User: The target is a Cupin 2 conserved barrel domain-containing protein from Candidatus Peregrinibacteria.

Target sequence: MSSADTVQNGETVYAMFFRRDMVVDGIKFLTPPTFPMQVGLMEHPAHHAIEPHKHPAHAFNVQTMSEFLYIERGRIKAIVYDEKWNVLAERELGAGDFLLFFCGGHAINVIEDVRMIEVKQGPYPGDEKAKVYREKPAEAITHP

Starting nanobody: EVQLVESGGGLVQAGGSLRLSCVASGITVEDANLAWYRQPPGNERDWVATILWEITLYADSVKGRFTVSRDNAKNTLYLQMNSLEPEDTATYYCWDHDHDIWGQGTLVTVSS

Predicted structure:
């Protein structure tokens, strides 16, 4: 089986990328069980039943703002950065592909008109705390 | 139909080493989302290490001392435990996250 496309440095996992053609029998959990965002891929035949159940409340201390993106249609290029804005990876994704960002920085370039579903670690921290942008170089380009 | 069988536990002096094995059937270890947990006497099960594809992760208490790995030809998961401390005394379990299957466990006792 093809492994997931994981962007990591040592024990730090920055991102994971998954292709639409990944196949599972039953359920495959795509994330380490200790990650605060859990993603599984499930394939069940007709008449399979998941019994009624509840999930008890639990308190967790979550210090990462993980993000899931599913590409319904179109194409993007995702760029993954470490904490110092070094490029760690670039990947193109099309319809049916999905990704997880766990830490570091990232950028998205839309290649073909896209519809995406995004799930993010919450609660939303407010506009002032939601993002940190890469600083521009000290010397800007001169105006012609 | 998934089965996991741990072995390699025993009594060891502090500072010593052990290698635990978890032989799997009904899954392919190469692709599985697998973890080691441990249950100290009278306590809850605690996460120790995870292996999923190229990802290996460790609890802070074992980082630098424990190494998780696998042998795909033998369909076996390993936990190499070095510099053992009395606090490492526990029953160690391997776990298949995808099927929620646990092995029977193997007891590790670290004497001071």
């Amino acid at each position: 089986m093809s492994s997931a496309d994981t962007v990591q440095n040592g024990e730090t996992v920055y991102a994971m990328f998954f292709r639409r053609d990944m196949v599972v029998d039953g359920i495959k959990f795509l994330t380490p069980p200790t990650f605060p965002m859990q993603v599984g891929l499930m394939e069940h035949p007709a008449h399979h039943a998941i019994e009624p159940h509840k999930h008890p409340a639990h308190a967790f201390n979550v210090q990462t703002m993980s993000e899931f993106l599913y590409i319904e249609r179109g194409r993007i290029k995702a760029i993954v950065y470490d904490e110092k804005w070094n490029v760690l990876a670039e990947r193109e994704l099309g319809a049916g592909d999905f990704l997880l960002f766990f830490c570091g920085g990232h950028a998205i370039n839309v290649i073909e008109d896209v519809r995406m579903i995004e799930v993010k670690q919450g609660p939303y921290p407010g506009d002032e705390k939601a993002k940190v942008y890469r600083e521009k170089p000290a010397e800007a380009i001169t105006h012609p | 139909e998934v089965q996991l069988v741990e072995s390699g536990g025993g009594l060891v002096q502090a500072g010593g080493s052990l290698r635990l094995s978890c032989v799997a059937s009904g899954i392919t270890v190469e692709d599985a989302n697998l973890a080691w947990y441990r249950q100290p006497p009278g306590n809850e099960r605690d996460w120790v290490a995870t292996i999923l594809w190229e990802i290996t992760l460790y609890a802070d208490s074992v980082k630098g001392r424990f190494t998780v790995s696998r042998d795909n030809a033998k369909n076996t998961l390993y936990l190499q435990m070095n510099s053992l401390e009395p606090e490492d005394t526990a029953t160690y379990y391997c776990w298949d996250h995808d099927h929620d299957i646990w092995g029977q466990g193997t007891l590790v006792t670290v004497s001071s």

Model: All structures and outcomes discussed here are computed predictions, with no experimental check.

User: Does the L52I variant, numbered sequentially along the nanobody, enhance binding to the target?

Model: No, it is predicted to reduce binding. L52 in CDR2 rests against target T31, whereas isoleucine meets target L30 and P32. Binder W53 also trades its packing against L30 for a hydrogen bond to that residue's backbone. Branching nearer the main chain may fit this spot less well, so L52 stays.

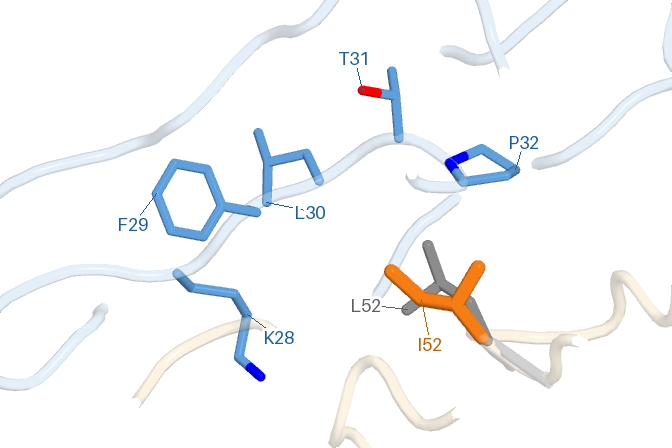
L52I beside target L30, T31 and P32, with the old side chain gray, the new one orange and target residues blue. Here and below, any dashes link polar atoms that lie close in one sampled model; the text counts only contacts that most of the models share.

User: Does W53V improve binding, or is it a liability?

Model: It's a major predicted liability. W53 in CDR2 spreads across target S3, A4, M16, F18, K28 and L30. Valine is probably too small to cover this largely hydrophobic patch, and the variant cannot be placed reliably on the target.

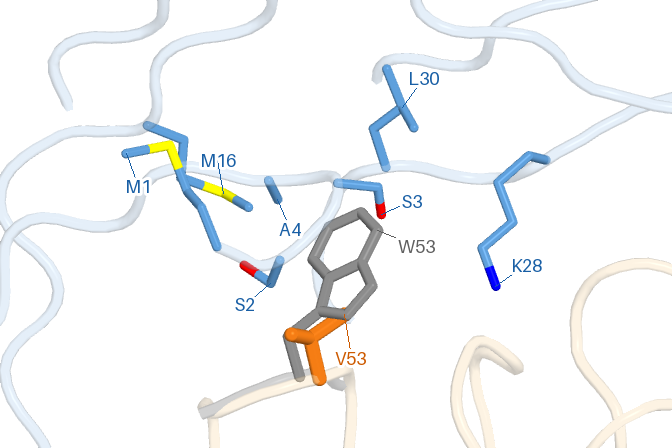
W53V with target S3, A4, M16, K28 and L30.

User: Before I put H97Y on the order sheet, does it hurt binding?

Model: No, it's expected to help. H97 in CDR3 lies against target F29 and P33. Tyrosine keeps those contacts and also touches and hydrogen-bonds to target Q38, so its longer reach likely explains the gain. H97Y joins the parent sequence, on which the next round builds.

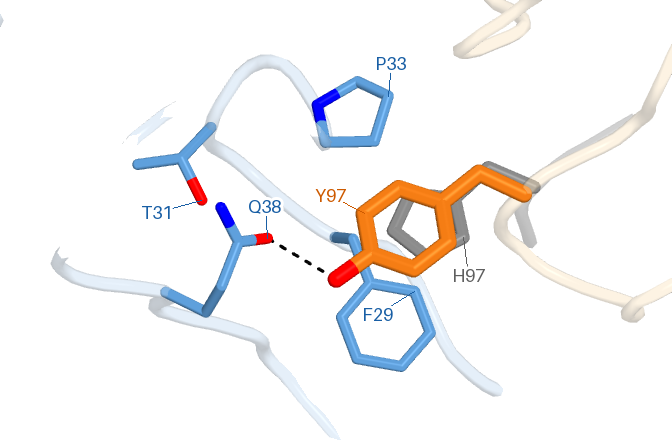
H97Y with target F29, P33 and Q38.

User: I only have budget for variants that improve binding. Does W95V qualify?

Model: It doesn't; predicted binding falls sharply. W95 in CDR3 sits against target P33, while valine makes no lasting target contact. Binder Y97 also stops packing against target Q38, suggesting that the large ring both covers the proline and supports its neighbor.

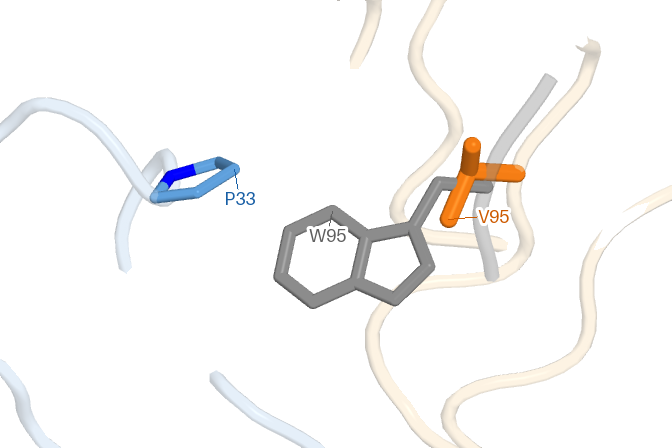
W95V with target P33.

User: Explain what I55R does to binding.

Model: It severely impairs modelled binding. I55 in CDR2 nestles among target T6, V13, M16 and P32. With arginine, no dependable binding arrangement emerges, plausibly because a long, charged side chain suits this mostly nonpolar site poorly.

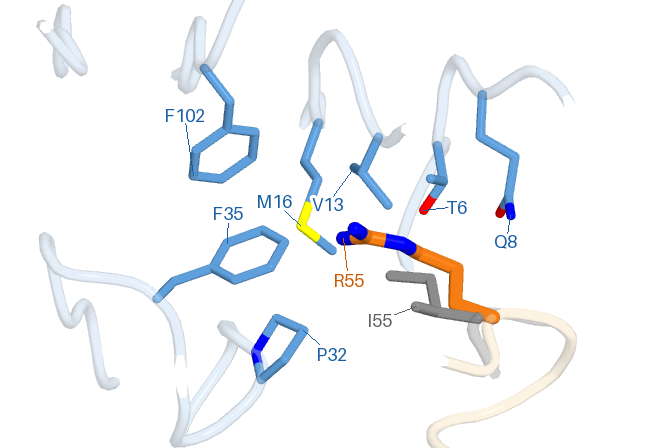
I55R laid onto the parent's pose, near target T6, V13, M16 and P32.

User: Does the D98G variant enhance binding?

Model: No, it greatly reduces predicted binding. D98 in CDR3 lies against target K28, forms a salt bridge with it and hydrogen-bonds to the backbone of target F29. Glycine only grazes target I27. Binder N33 gains packing against F29 but loses its bond to the target T31 backbone, while binder T50 and W53 lose contact with target P32 and M16, respectively. The aspartate seems to steady the wider interface.

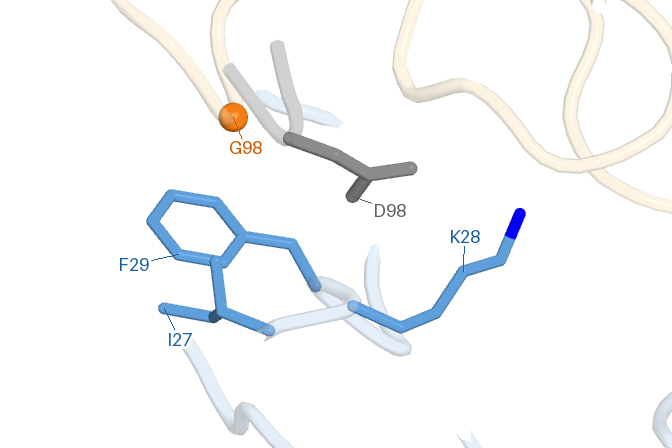
D98G with target I27, K28 and F29.

User: Does N33V improve binding, or is it a liability?

Model: It's a serious liability in the predictions. N33 in CDR1 hydrogen-bonds to the target backbone at F29 and T31. Valine's side chain cannot make such bonds, which may be why the variant has no convincing placement.

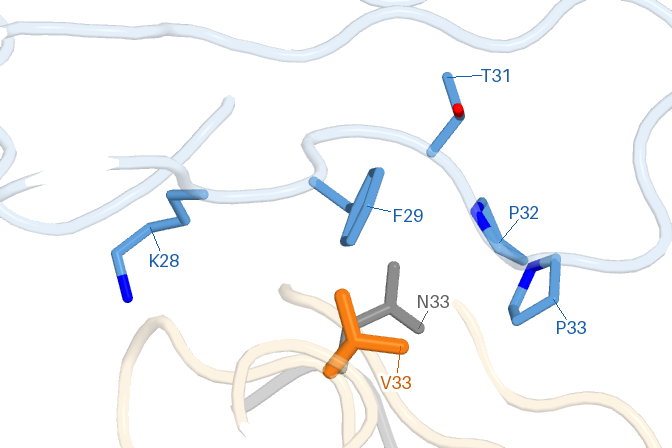
N33V with target F29, T31 and P33.

User: Before I order N33L, does it hurt binding?

Model: Yes, computed binding suffers badly, and the placement is again uncertain. Leucine is closer to asparagine in shape, so the two rounds together point to the missing polar amide as the likely problem. The parent sequence keeps N33.

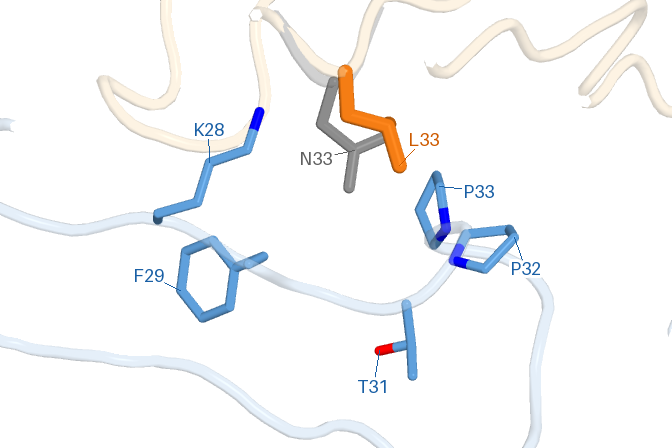
N33L laid onto the parent's pose, near target F29, T31 and P33.

User: Does E30D+E54S qualify for my budget?

Model: It qualifies; predicted binding goes up. Binder position 30 in CDR1 has no persistent target contact with either residue. In CDR2, E54 hydrogen-bonds to target T6, whereas serine bonds to target Q8 through both backbone and side chain. That makes E54S the likelier contributor, but neither substitution is tested alone. Both enter the parent sequence.

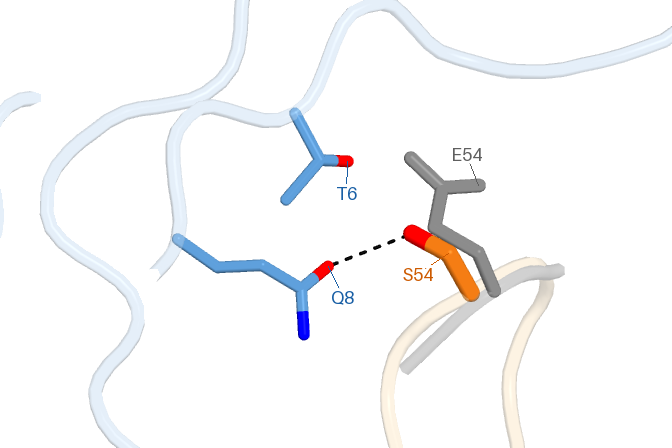
E54S with target T6 and Q8.

User: Explain what S54R+Y58D does to binding.

Model: It is predicted to impair binding heavily. Arginine keeps only the backbone hydrogen bond to target Q8. Y58, also in CDR2, makes a backbone hydrogen bond to target E11, while aspartate puts a negative charge beside that glutamate. Binder W53 also loses a contact with target M22. Repulsion and lost bonding could both matter, and their shares can't be separated.

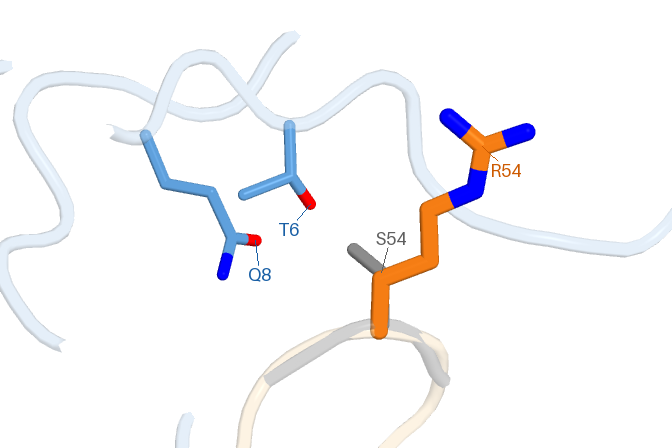
S54R with target T6 and Q8.

User: Does the Y58H variant enhance binding?

Model: Yes, it enhances modelled binding. Histidine retains the backbone hydrogen bond to target E11 and adds one from its side chain. A compact donor appears to suit this acidic neighbor, and Y58H is carried forward.

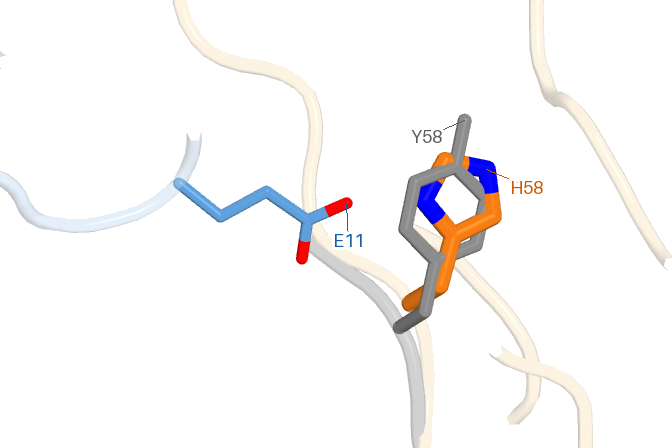
Y58H with target E11.

User: Does S54E+H58Y improve binding, or is it a liability?

Model: It's a predicted liability. Both positions return to their starting residues. Glutamate gives up serine's hydrogen bonds and merely brushes target Q8. Tyrosine leans on target E11 and keeps the backbone bond, but lacks histidine's additional one. This fits the idea that those polar contacts help, so S54 and H58 stay.

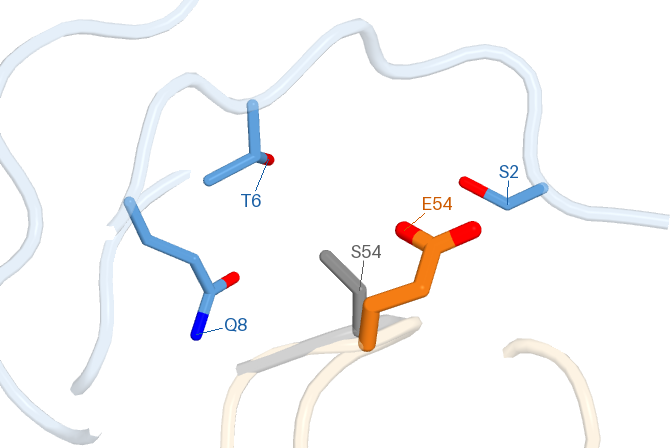
S54E with target S2, T6 and Q8.

User: Before Y97E goes on the order sheet, does it hurt binding?

Model: Yes, binding is expected to suffer. Glutamate still touches target F29 and P33, but loses tyrosine's packing and hydrogen bond with target Q38. Histidine also lacks those contacts, which supports reaching Q38 as tyrosine's advantage.

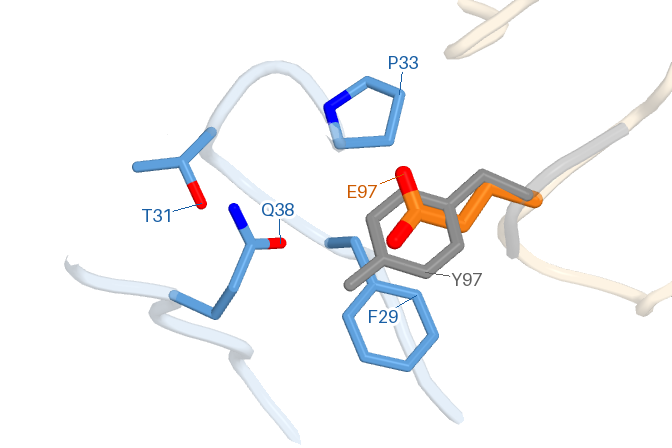
Y97E with target F29, P33 and Q38.

User: I can only pay for improvements. Does W53F+Y97E qualify?

Model: It doesn't; computed binding goes down. Phenylalanine covers most of tryptophan's patch, losing target S3 and gaining target M22, while E97 again misses target Q38. Since Y97E is unfavorable alone, the effect of W53F remains unclear. Neither is kept.

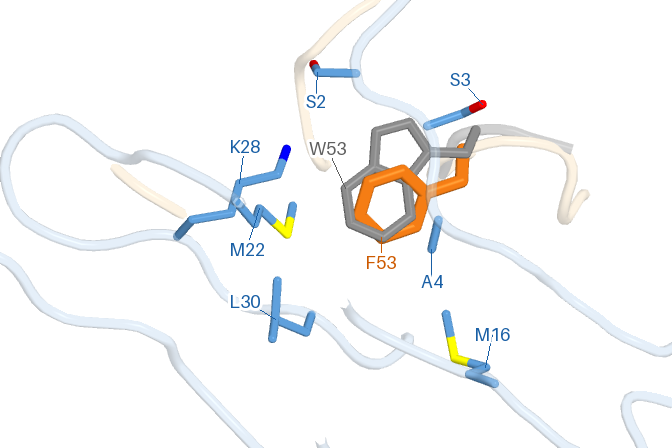
W53F with target S3, A4, M16, M22, K28 and L30.

User: Explain what D31I+L57P does to binding.

Model: It strongly impairs predicted binding. D31 in CDR1 makes a backbone hydrogen bond to target K28, and L57 in CDR2 rests against target E11, P32 and F35. The variant has no trustworthy placement, so its contacts offer no explanation. Proline may distort the CDR2 backbone, but either substitution could be responsible.

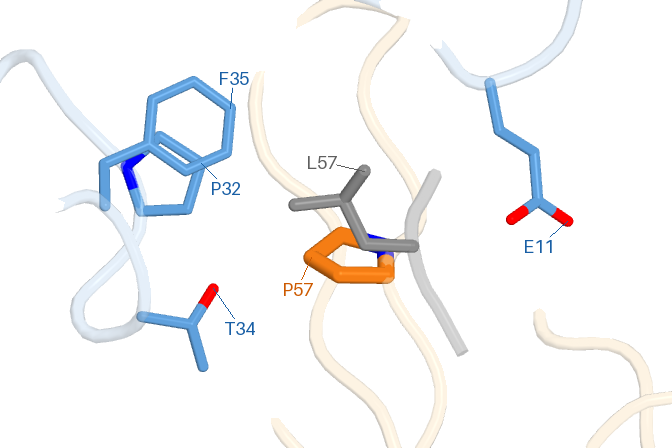
L57P with target E11, P32 and F35.

User: Which design comes out best, and what does this target want from a binder?

Model: The best carries E30D+E54S+Y58H+H97Y. It is predicted to bind far better than the starting nanobody, with a confidently modelled interface.

Final sequence: EVQLVESGGGLVQAGGSLRLSCVASGITVDDANLAWYRQPPGNERDWVATILWSITLHADSVKGRFTVSRDNAKNTLYLQMNSLEPEDTATYYCWDYDHDIWGQGTLVTVSS

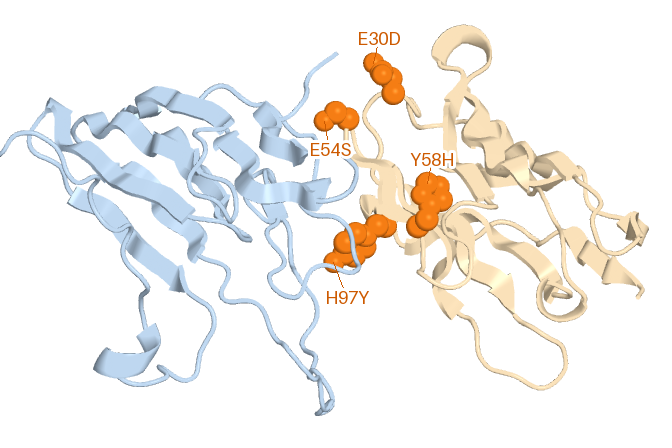
The final complex, with the target pale blue, the binder pale orange and side chains that differ from the start as orange spheres.

The predictions favor a binder with a hydrophobic center: a large aromatic at 53 over target M16, F18 and L30, a nonpolar side chain at 55 beside target V13 and P32, and tryptophan at 95 against target P33. At binder position 52, they prefer leucine to isoleucine.

They also favor well-matched polar groups. Binder N33 bonds to the target backbone, D98 pairs with target K28, Y97 reaches target Q38, and H58 bonds to target E11. Serine at 54 probably helps through target Q8, though it is never changed alone.

The changes to avoid, on these predictions, are shrinking binder W53 or W95 to valine, putting arginine at 55, making 33 aliphatic, stripping the side chain from 98 and placing glutamate at 97. An acid at 58 and proline at 57 also look risky, although that evidence comes only from paired substitutions.